# Editing a minibinder against a streptococcal DUF1048 protein

The starting design is a helical minibinder of 71 residues, set against a DUF1048 domain-containing protein from Streptococcus.

Starting design: SEEEARRRARKIVEVQIEQIEKYAKKKGGKYAKAAQEAIKKLKKLLEIAQNEGDIRLIKDVYLGFLFSIDD

Target, possibly one domain of the full protein: MKNKYKKHTDKLQDLIDLEYPSQKLYPGIIQDIYNLTKSIGRGENLGDISFFSLARRFVDETMDYKSEILVVLKQLEKELKKEN

Predicted complex (target, then binder):
């Protein structure tokens, strides 16, 4: 079964690997986003996840307001709402 | 302190305004009005910023704009 959101989950993983290559290995927002992309790719139930709250945590923990991770999080939420 | 919070808020708002203008330009003016409104809110919040709660409101205005634009 192919991941319906592969364009966006691949993009998030690529951005994390480029911008935060070590942080996905440690507890924090980067790891949580990385694990979210894996959960989405497996078709797992996401529950009541707020992508706005993920973005807030991202800027709180990284102080990075310029990263494309923020944009792709928004795009991914939009795609998820379309399909569900 | 209030002075430190306001100084941090100023630096954050400067970056946020740059990014808002960048996104608005990228969209060819479609979001010019929304961008102007977001920038106005950020400047007003900066004028009264005193603590970390005010800085959180500033962050939420920026993220609200970002999440409101279409790609």
């Amino acid at each position: 079964m192919k991941n319906k959101y592969k364009k966006h989950t691949d993009k998030l993983q690529d951005l994390i690997d480029l911008e935060y290559p070590s942080q996905k290995l440690y507890p924090g927002i980067i790891q949580d986003i990385y694990n979210l992309t894996k959960s989405i790719g497996r078709g797992e139930n996401l529950g009541d996840i707020s992508f706005f709250s993920l973005a807030r945590r991202f800027v709180d923990e990284t102080m990075d307001y310029k990263s494309e991770i923020l944009v792709v999080l928004k795009q991914l939420e939009k795609e998820l709402k379309k399909e569900n | 302190s209030e002075e430190e919070a306001r100084r941090r808020a100023r630096k954050i708002v400067e970056v946020q305004i740059e990014q808002i203008e960048k996104y608005a330009k990228k969209k060819g003016g479609k979001y010019a009005k929304a961008a102007q409104e977001a920038i106005k809110k950020l400047k007003k919040l900066l004028e009264i910023a005193q603590n970390e709660g005010d800085i959180r409101l500033i962050k939420d205005v920026y993220l609200g704009f970002l999440f409101s634009i279409d790609d």

The binder sits on the target through helices 1 and 3 and its tail. On helix 1, I12, V15, Q16 and Q19 cover the target loop carrying M63, Y65 and K66, and Y23 rests on target V71. On helix 3, L63 and F67 meet a hydrophobic patch around target F52 and A55, L66 lies against target L70, and Y62 hydrogen-bonds to the backbone of target Y65. Binder K59 and D60 form salt bridges with target D60 and R56, respectively, as do binder D70 and D71 with target K78 and K74.

All structures and binding outcomes here are computed, with nothing measured at the bench. Each variant edits the current lead, the best binder design so far, beginning with the starting design.

Variant 1. Against the current lead, F67Y is predicted to make a far poorer binder. Binder F67 nestles among target F51, F52, A55 and K74, and with tyrosine there the binder has no reliable placement. The only addition is a hydroxyl, which suggests that this largely nonpolar site lacks either room or a hydrogen-bond partner for it. The edit is dropped.

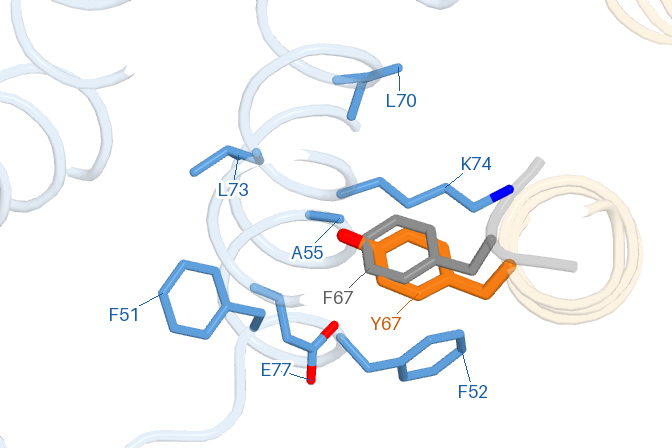
F67Y beside target F51, F52, A55 and K74, with the old side chain gray, the new one orange and target residues blue. The close-ups each come from a single predicted structure, whose polar contacts are dashed; the discussion ignores those that don't recur across predictions.

Variant 2. With Q19L, affinity for the target is expected to decrease. Binder Q19 lies against target K66, and the leucine version yields only an uncertain complex. A polar amide may suit the surroundings of a lysine better than a hydrocarbon does. Q19 stays.

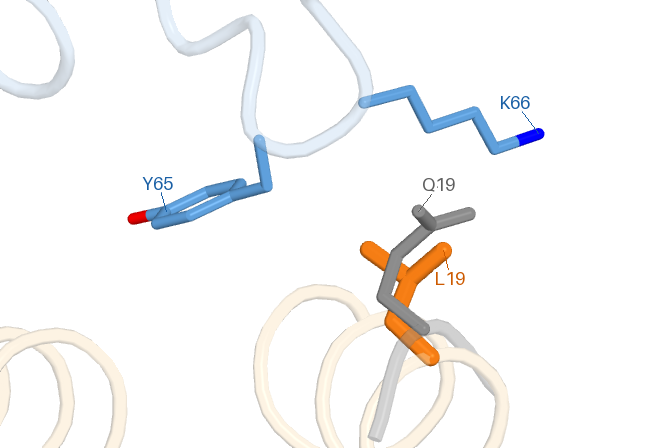
Q19L next to target Y65 and K66.

Variant 3. The Q19E/F67L variant is predicted to bind far less strongly. The edits alter the contacts with target K66 and the F51/F52 patch, and no dependable arrangement emerges. Glutamate could in principle pair with the lysine, while leucine offers less surface than a phenyl ring, but their effects cannot be separated. Neither is kept.

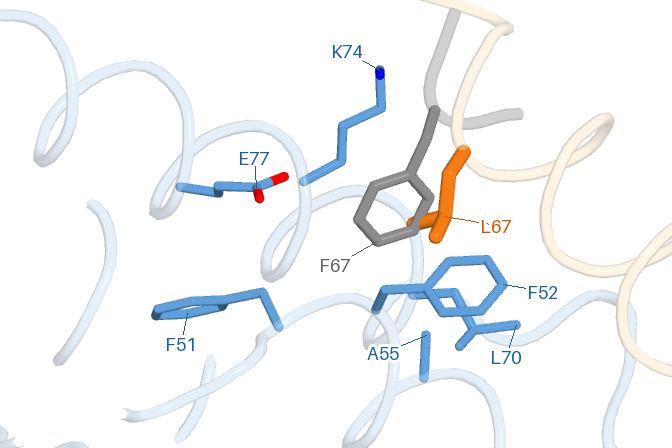
F67L among target F51, F52, A55 and K74.

Variant 4. As a result of I12F/K59L, computed affinity falls sharply. In the current lead, I12 touches target M63 and Y65, while K59 pairs with target D60 and leans on Y65. The new contacts are uncertain. Leucine cannot make that salt bridge and phenylalanine may crowd the loop, so either could contribute. Both are discarded.

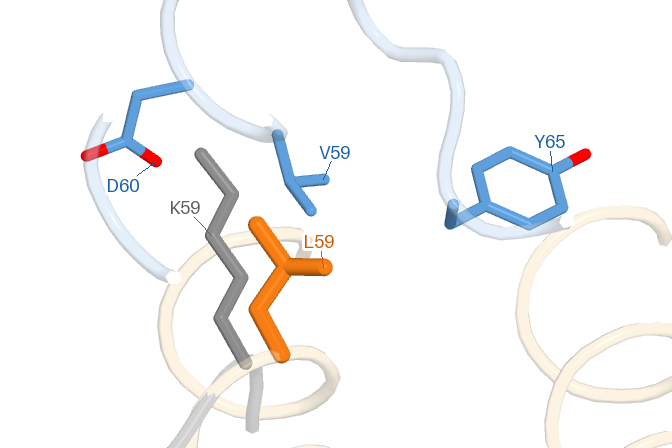
K59L near target V59, D60 and Y65.

Variant 5. Relative to the current lead, Y23R is predicted to leave binding about the same. The tyrosine's contact with target V71 gives way to a salt bridge between arginine and target E68. One interaction seems to compensate for the other, and the current lead retains Y23.

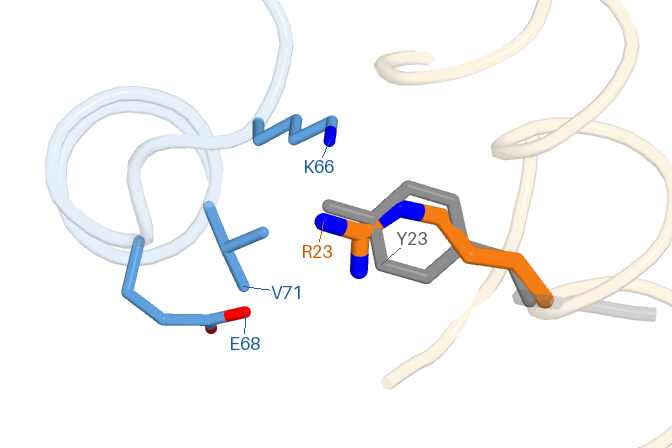
Y23R with target K66, E68 and V71.

Variant 6. With I12L, affinity is expected to drop steeply. Binder I12 fits against target M63 and Y65, whereas the leucine variant cannot be placed with confidence. These side chains have the same size and similar hydrophobicity, so the shape of isoleucine, branched close to the backbone, probably matters. I12 stays.

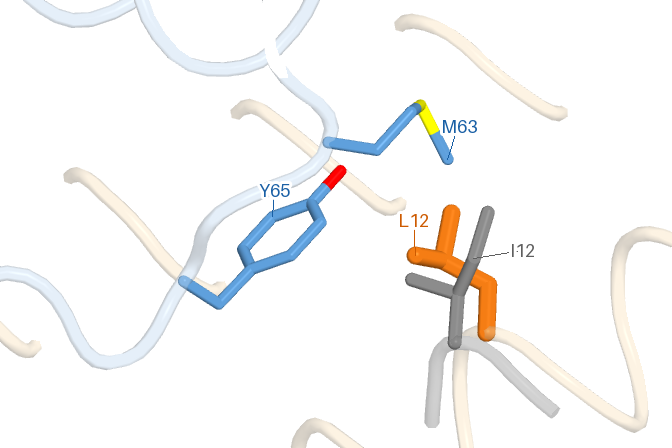
I12L beside target M63 and Y65.

Variant 7. The Y23L/L66G variant is modelled as binding far less strongly. Binder Y23 and L66 originally cover target V71 and L70, and the L66 backbone hydrogen-bonds to target K74. How the variant docks is unclear. Glycine removes a hydrophobic side chain and may loosen helix 3, though Y23L could share the blame. Neither carries forward.

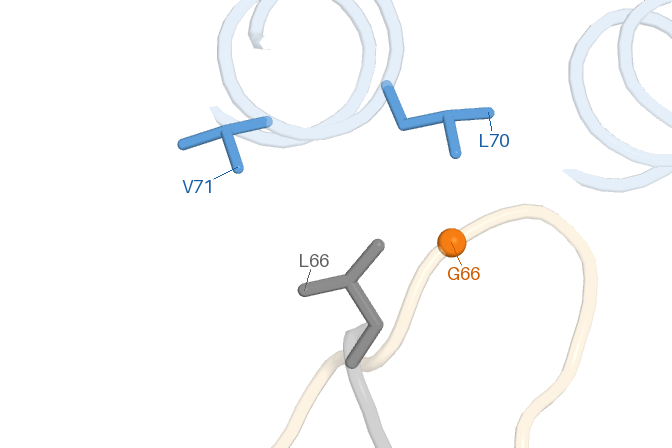
L66G near target L70 and V71, with the variant laid onto the earlier design's pose.

Variant 8. Following D60G/D71S, predicted affinity decreases greatly. Binder D60 loses the charge that pairs with target R56, and binder D71, which also hydrogen-bonds to target Q75, loses the charge that pairs with target K74. No trustworthy complex results. Weaker charge pairing is a plausible cause, as is a glycine within helix 3. Both aspartates remain.

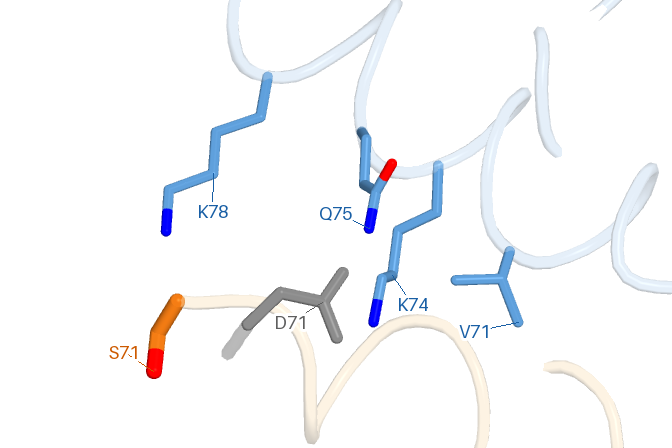
D71S near target K74, Q75 and K78, superimposed on the earlier design's pose.

Variant 9. Against the current lead, Q19W/D71Q is predicted to give a much weaker binder. A bulky ring replaces the amide beside target K66, and the tail gives up the charge that bridges to target K74. The resulting placement is too uncertain to show which matters more, and both edits are dropped.

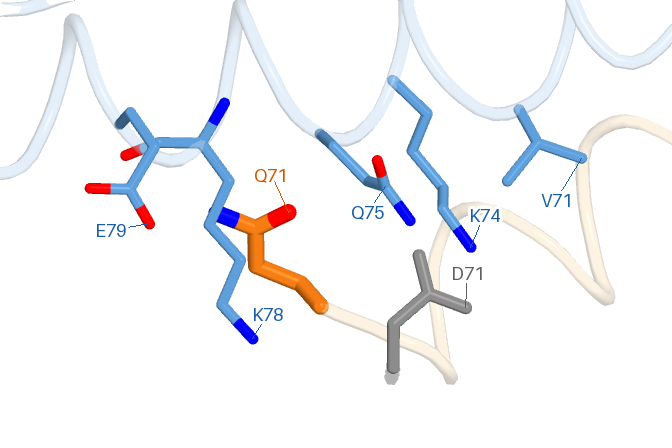
D71Q near target K74, Q75 and K78, overlaid on the earlier design's pose.

Variant 10. With F67Y/D71Y, affinity is expected to fall a long way. The edits affect the contacts with the target's F51/F52 patch and with its K74 and Q75, leaving the binding mode unresolved. F67Y alone causes a large predicted loss, so this shows only that D71Y does not rescue it. The current lead stands.

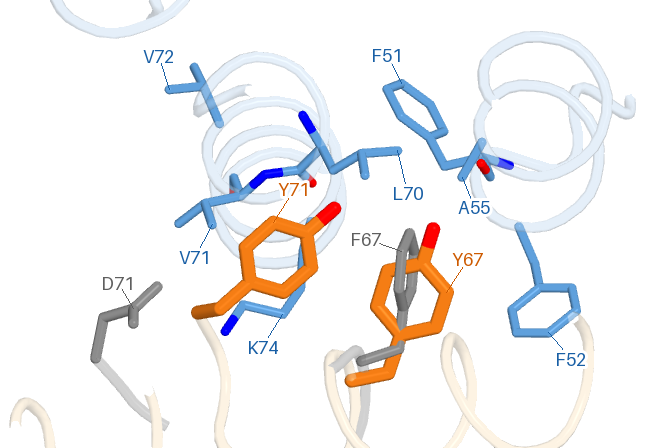
F67Y/D71Y with target F51, F52, A55 and K74, laid onto the earlier design's pose.

Variant 11. The G64S variant is predicted to bind far more strongly. Position 64, on helix 3, only grazes target F52 as either glycine or serine. Elsewhere, binder R56 gains a salt bridge with target D60, and binder L63 and L66 reach target L70 and V71, respectively. Binder K59 and Y62 lose their hold on target Y65, including the backbone hydrogen bond. Serine restricts the backbone more than glycine, so it may steady the helix and adjust its seating. This becomes the current lead.

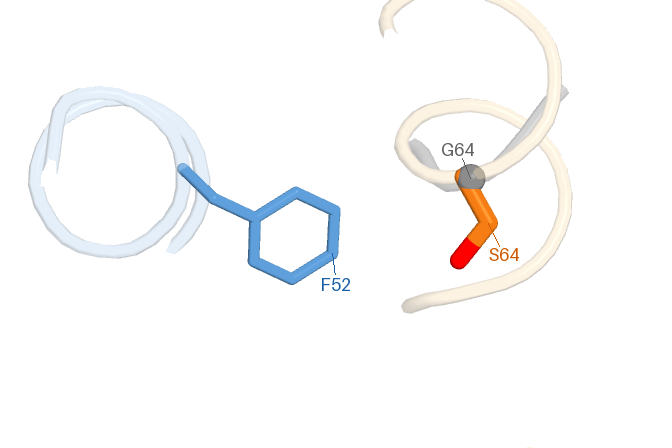
G64S beside target F52.

Variant 12. As a result of L42I, computed affinity decreases. Neither side chain at this helix 2 position makes lasting contact with the target. Binder Y62 regains its contacts with target Y65, but binder V15 parts from that ring, binder R56 loses its bridge to target D60, and binder D60 leaves target F52. The altered branching may shift how the binder's helices fit together. The edit is dropped.

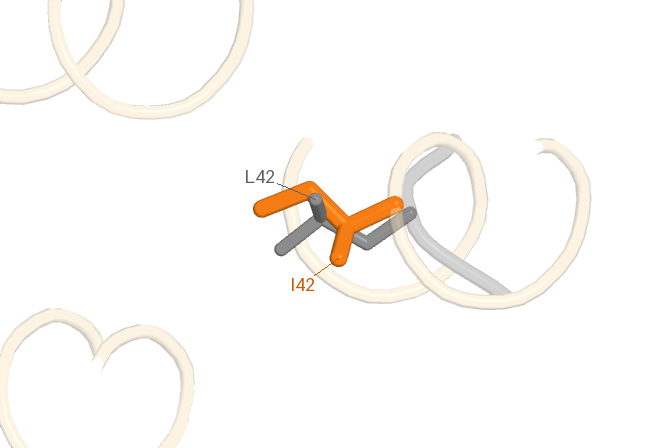
L42I, with no target residue close enough to draw.

Variant 13. Compared with the current lead, Y23Q/L42I is predicted to make a poorer binder. Glutamine only brushes target V71, where tyrosine rests against it, and position 42 stays off the interface. Binder K59 and Y62 return to target Y65, while binder V15, R56 and D60 lose packing against target Y65, R56 and F52, respectively. L42I is unfavorable alone, so the cost of Y23Q, if any, is unclear. Neither is kept.

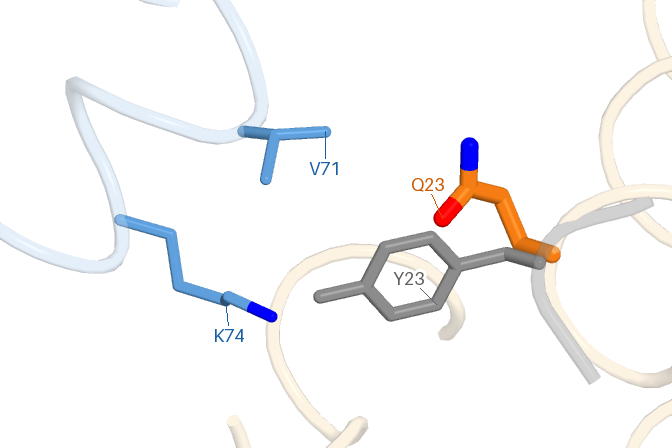
Y23Q near target V71 and K74.

Variant 14. With Q16V/Y62F, affinity is expected to increase. Binder V16 keeps the glutamine's contact with target Y65, and F62 settles against that ring, which Y62 only skims in the G64S design. Binder K59 also rejoins it, while the contacts gained with G64S disappear. More hydrophobic surroundings for target Y65 may explain the gain, though neither edit can be credited alone. Both join G64S in the current lead.

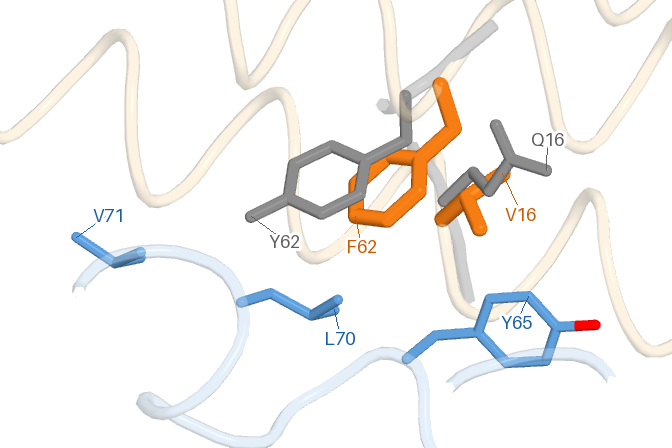
Q16V/Y62F with target Y65, L70 and V71.

Variant 15. The V15I/Q19T variant is modelled as binding less strongly. Binder I15 touches target Y65 and K66 as valine does, but the shorter T19 hardly reaches them. Binder E18 gains a salt bridge with target K66, and binder L63 meets target V59. Losing the glutamine's contact with K66 may outweigh these gains, or the larger I15 may fit less well. The current lead is unchanged.

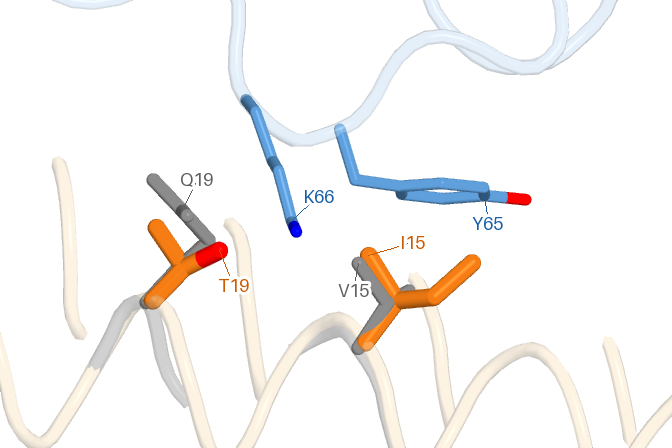
V15I/Q19T beside target Y65 and K66.

Variant 16. After A34E, predicted affinity roughly holds. Neither alanine nor glutamate at this helix 2 position engages the target steadily, which probably explains why the added charge matters so little. The edit is not adopted.

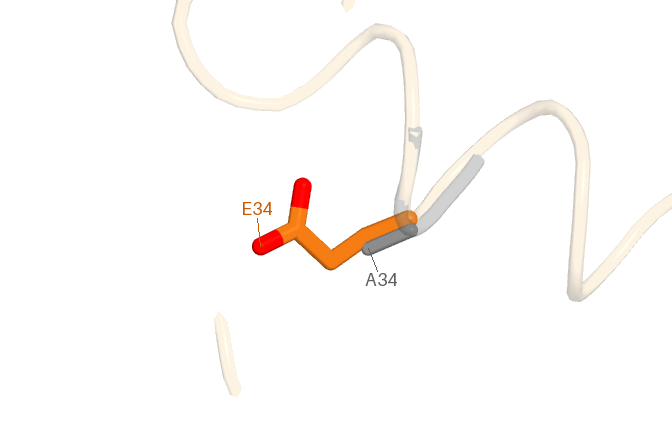
A34E, with no target residue within drawing range.

Variant 17. Against the current lead, E2R is predicted to leave binding essentially unchanged. The charge reverses at the start of helix 1, where neither side chain has a stable partner on the target. The site appears tolerant, and E2 stays.

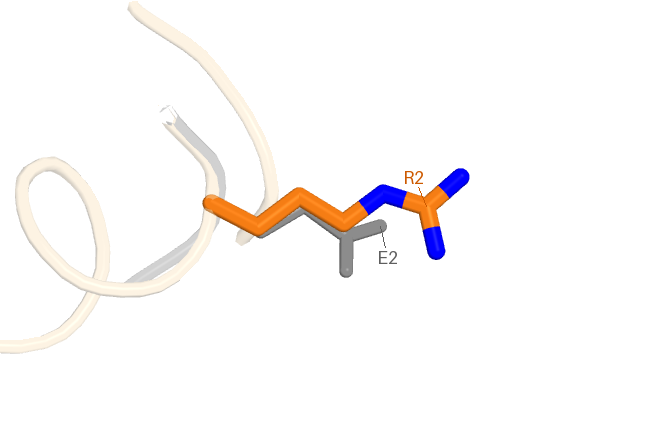
E2R, with no target residue near enough to show.

Variant 18. With V15D/A34E, affinity is expected to decrease. Binder D15 stays against target K66 and forms a salt bridge with it, as does binder E18, but the valine's contact with target Y65 is lost. Position 34 remains off the interface. Since A34E alone is about neutral, V15D is the likely cause: charge pairing apparently cannot replace nonpolar contact here. Both edits are dropped.

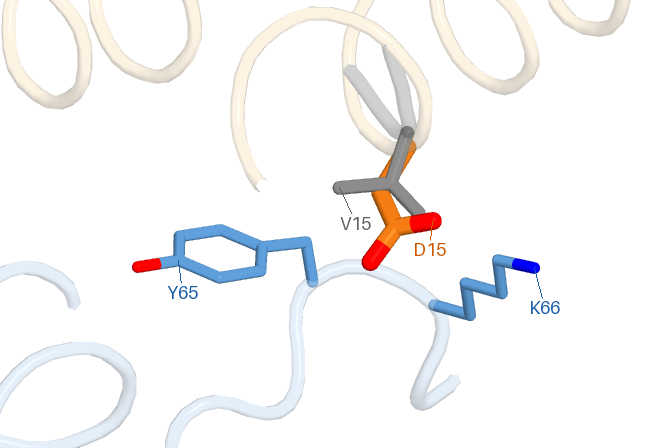
V15D next to target Y65 and K66.

Variant 19. The Q19F variant is predicted to bind far less strongly. Where glutamine lies against target K66, phenylalanine makes only glancing contact with target Y65, K66 and V71. Binder V15 also loses target Y65, although binder Y23 gains a hydrogen bond to target K74 and binder F67 reaches target E77. The rigid, nonpolar ring may disturb how helix 1 meets the loop. Q19 is retained.

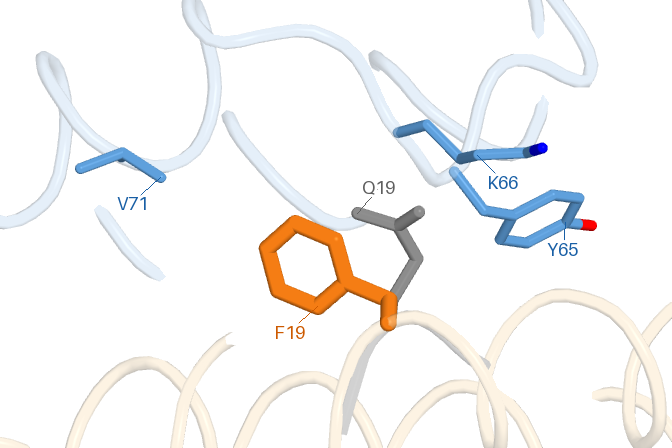
Q19F near target Y65, K66 and V71.

The best design overall carries Q16V/Y62F/G64S. Its interface is modelled with confidence, and it is predicted to bind far better than the starting design.

Final design: SEEEARRRARKIVEVVIEQIEKYAKKKGGKYAKAAQEAIKKLKKLLEIAQNEGDIRLIKDVFLSFLFSIDD

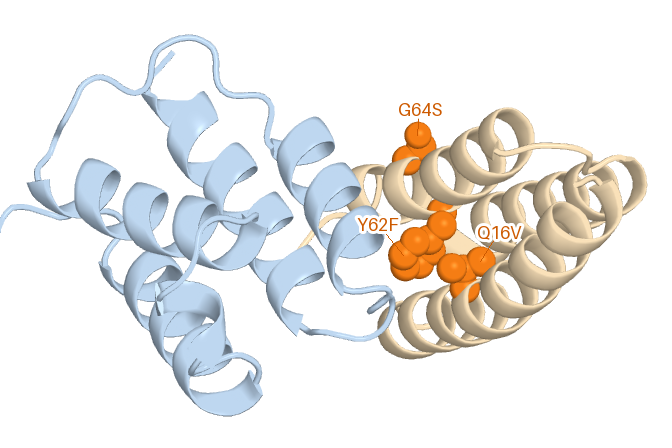
The whole final complex, with the target pale blue, the binder pale orange and the side chains changed by Q16V/Y62F/G64S as orange spheres.

The predictions favor a binder that covers both target Y65 and the helical patch of target F51, F52, A55 and L70 with closely fitting nonpolar side chains. Binder I12, V15, V16 and F62 surround Y65, with V16 and F62 supported only as a pair. Binder L63, L66 and F67 cover the patch. Shape and chemistry appear tightly constrained, since even I12L and F67Y bring large predicted losses. Serine is strongly favored over glycine at binder position 64, possibly because it supports the helix carrying these contacts.

Around this core, the predictions favor glutamine at binder position 19, beside target K66, and accept tyrosine or arginine at position 23. They also favor keeping binder K59, D60 and the acidic tail opposite the target's D60, R56 and K74/K78, although those charges are edited only in combinations and binder D70 is untested. They argue against leucine or phenylalanine at binder position 19, aspartate at 15 and, more tentatively, new glycines in helix 3. Away from the interface, binder positions 2 and 34 tolerate the charge changes tried, but L42I lowers predicted binding without any steady contact with the target.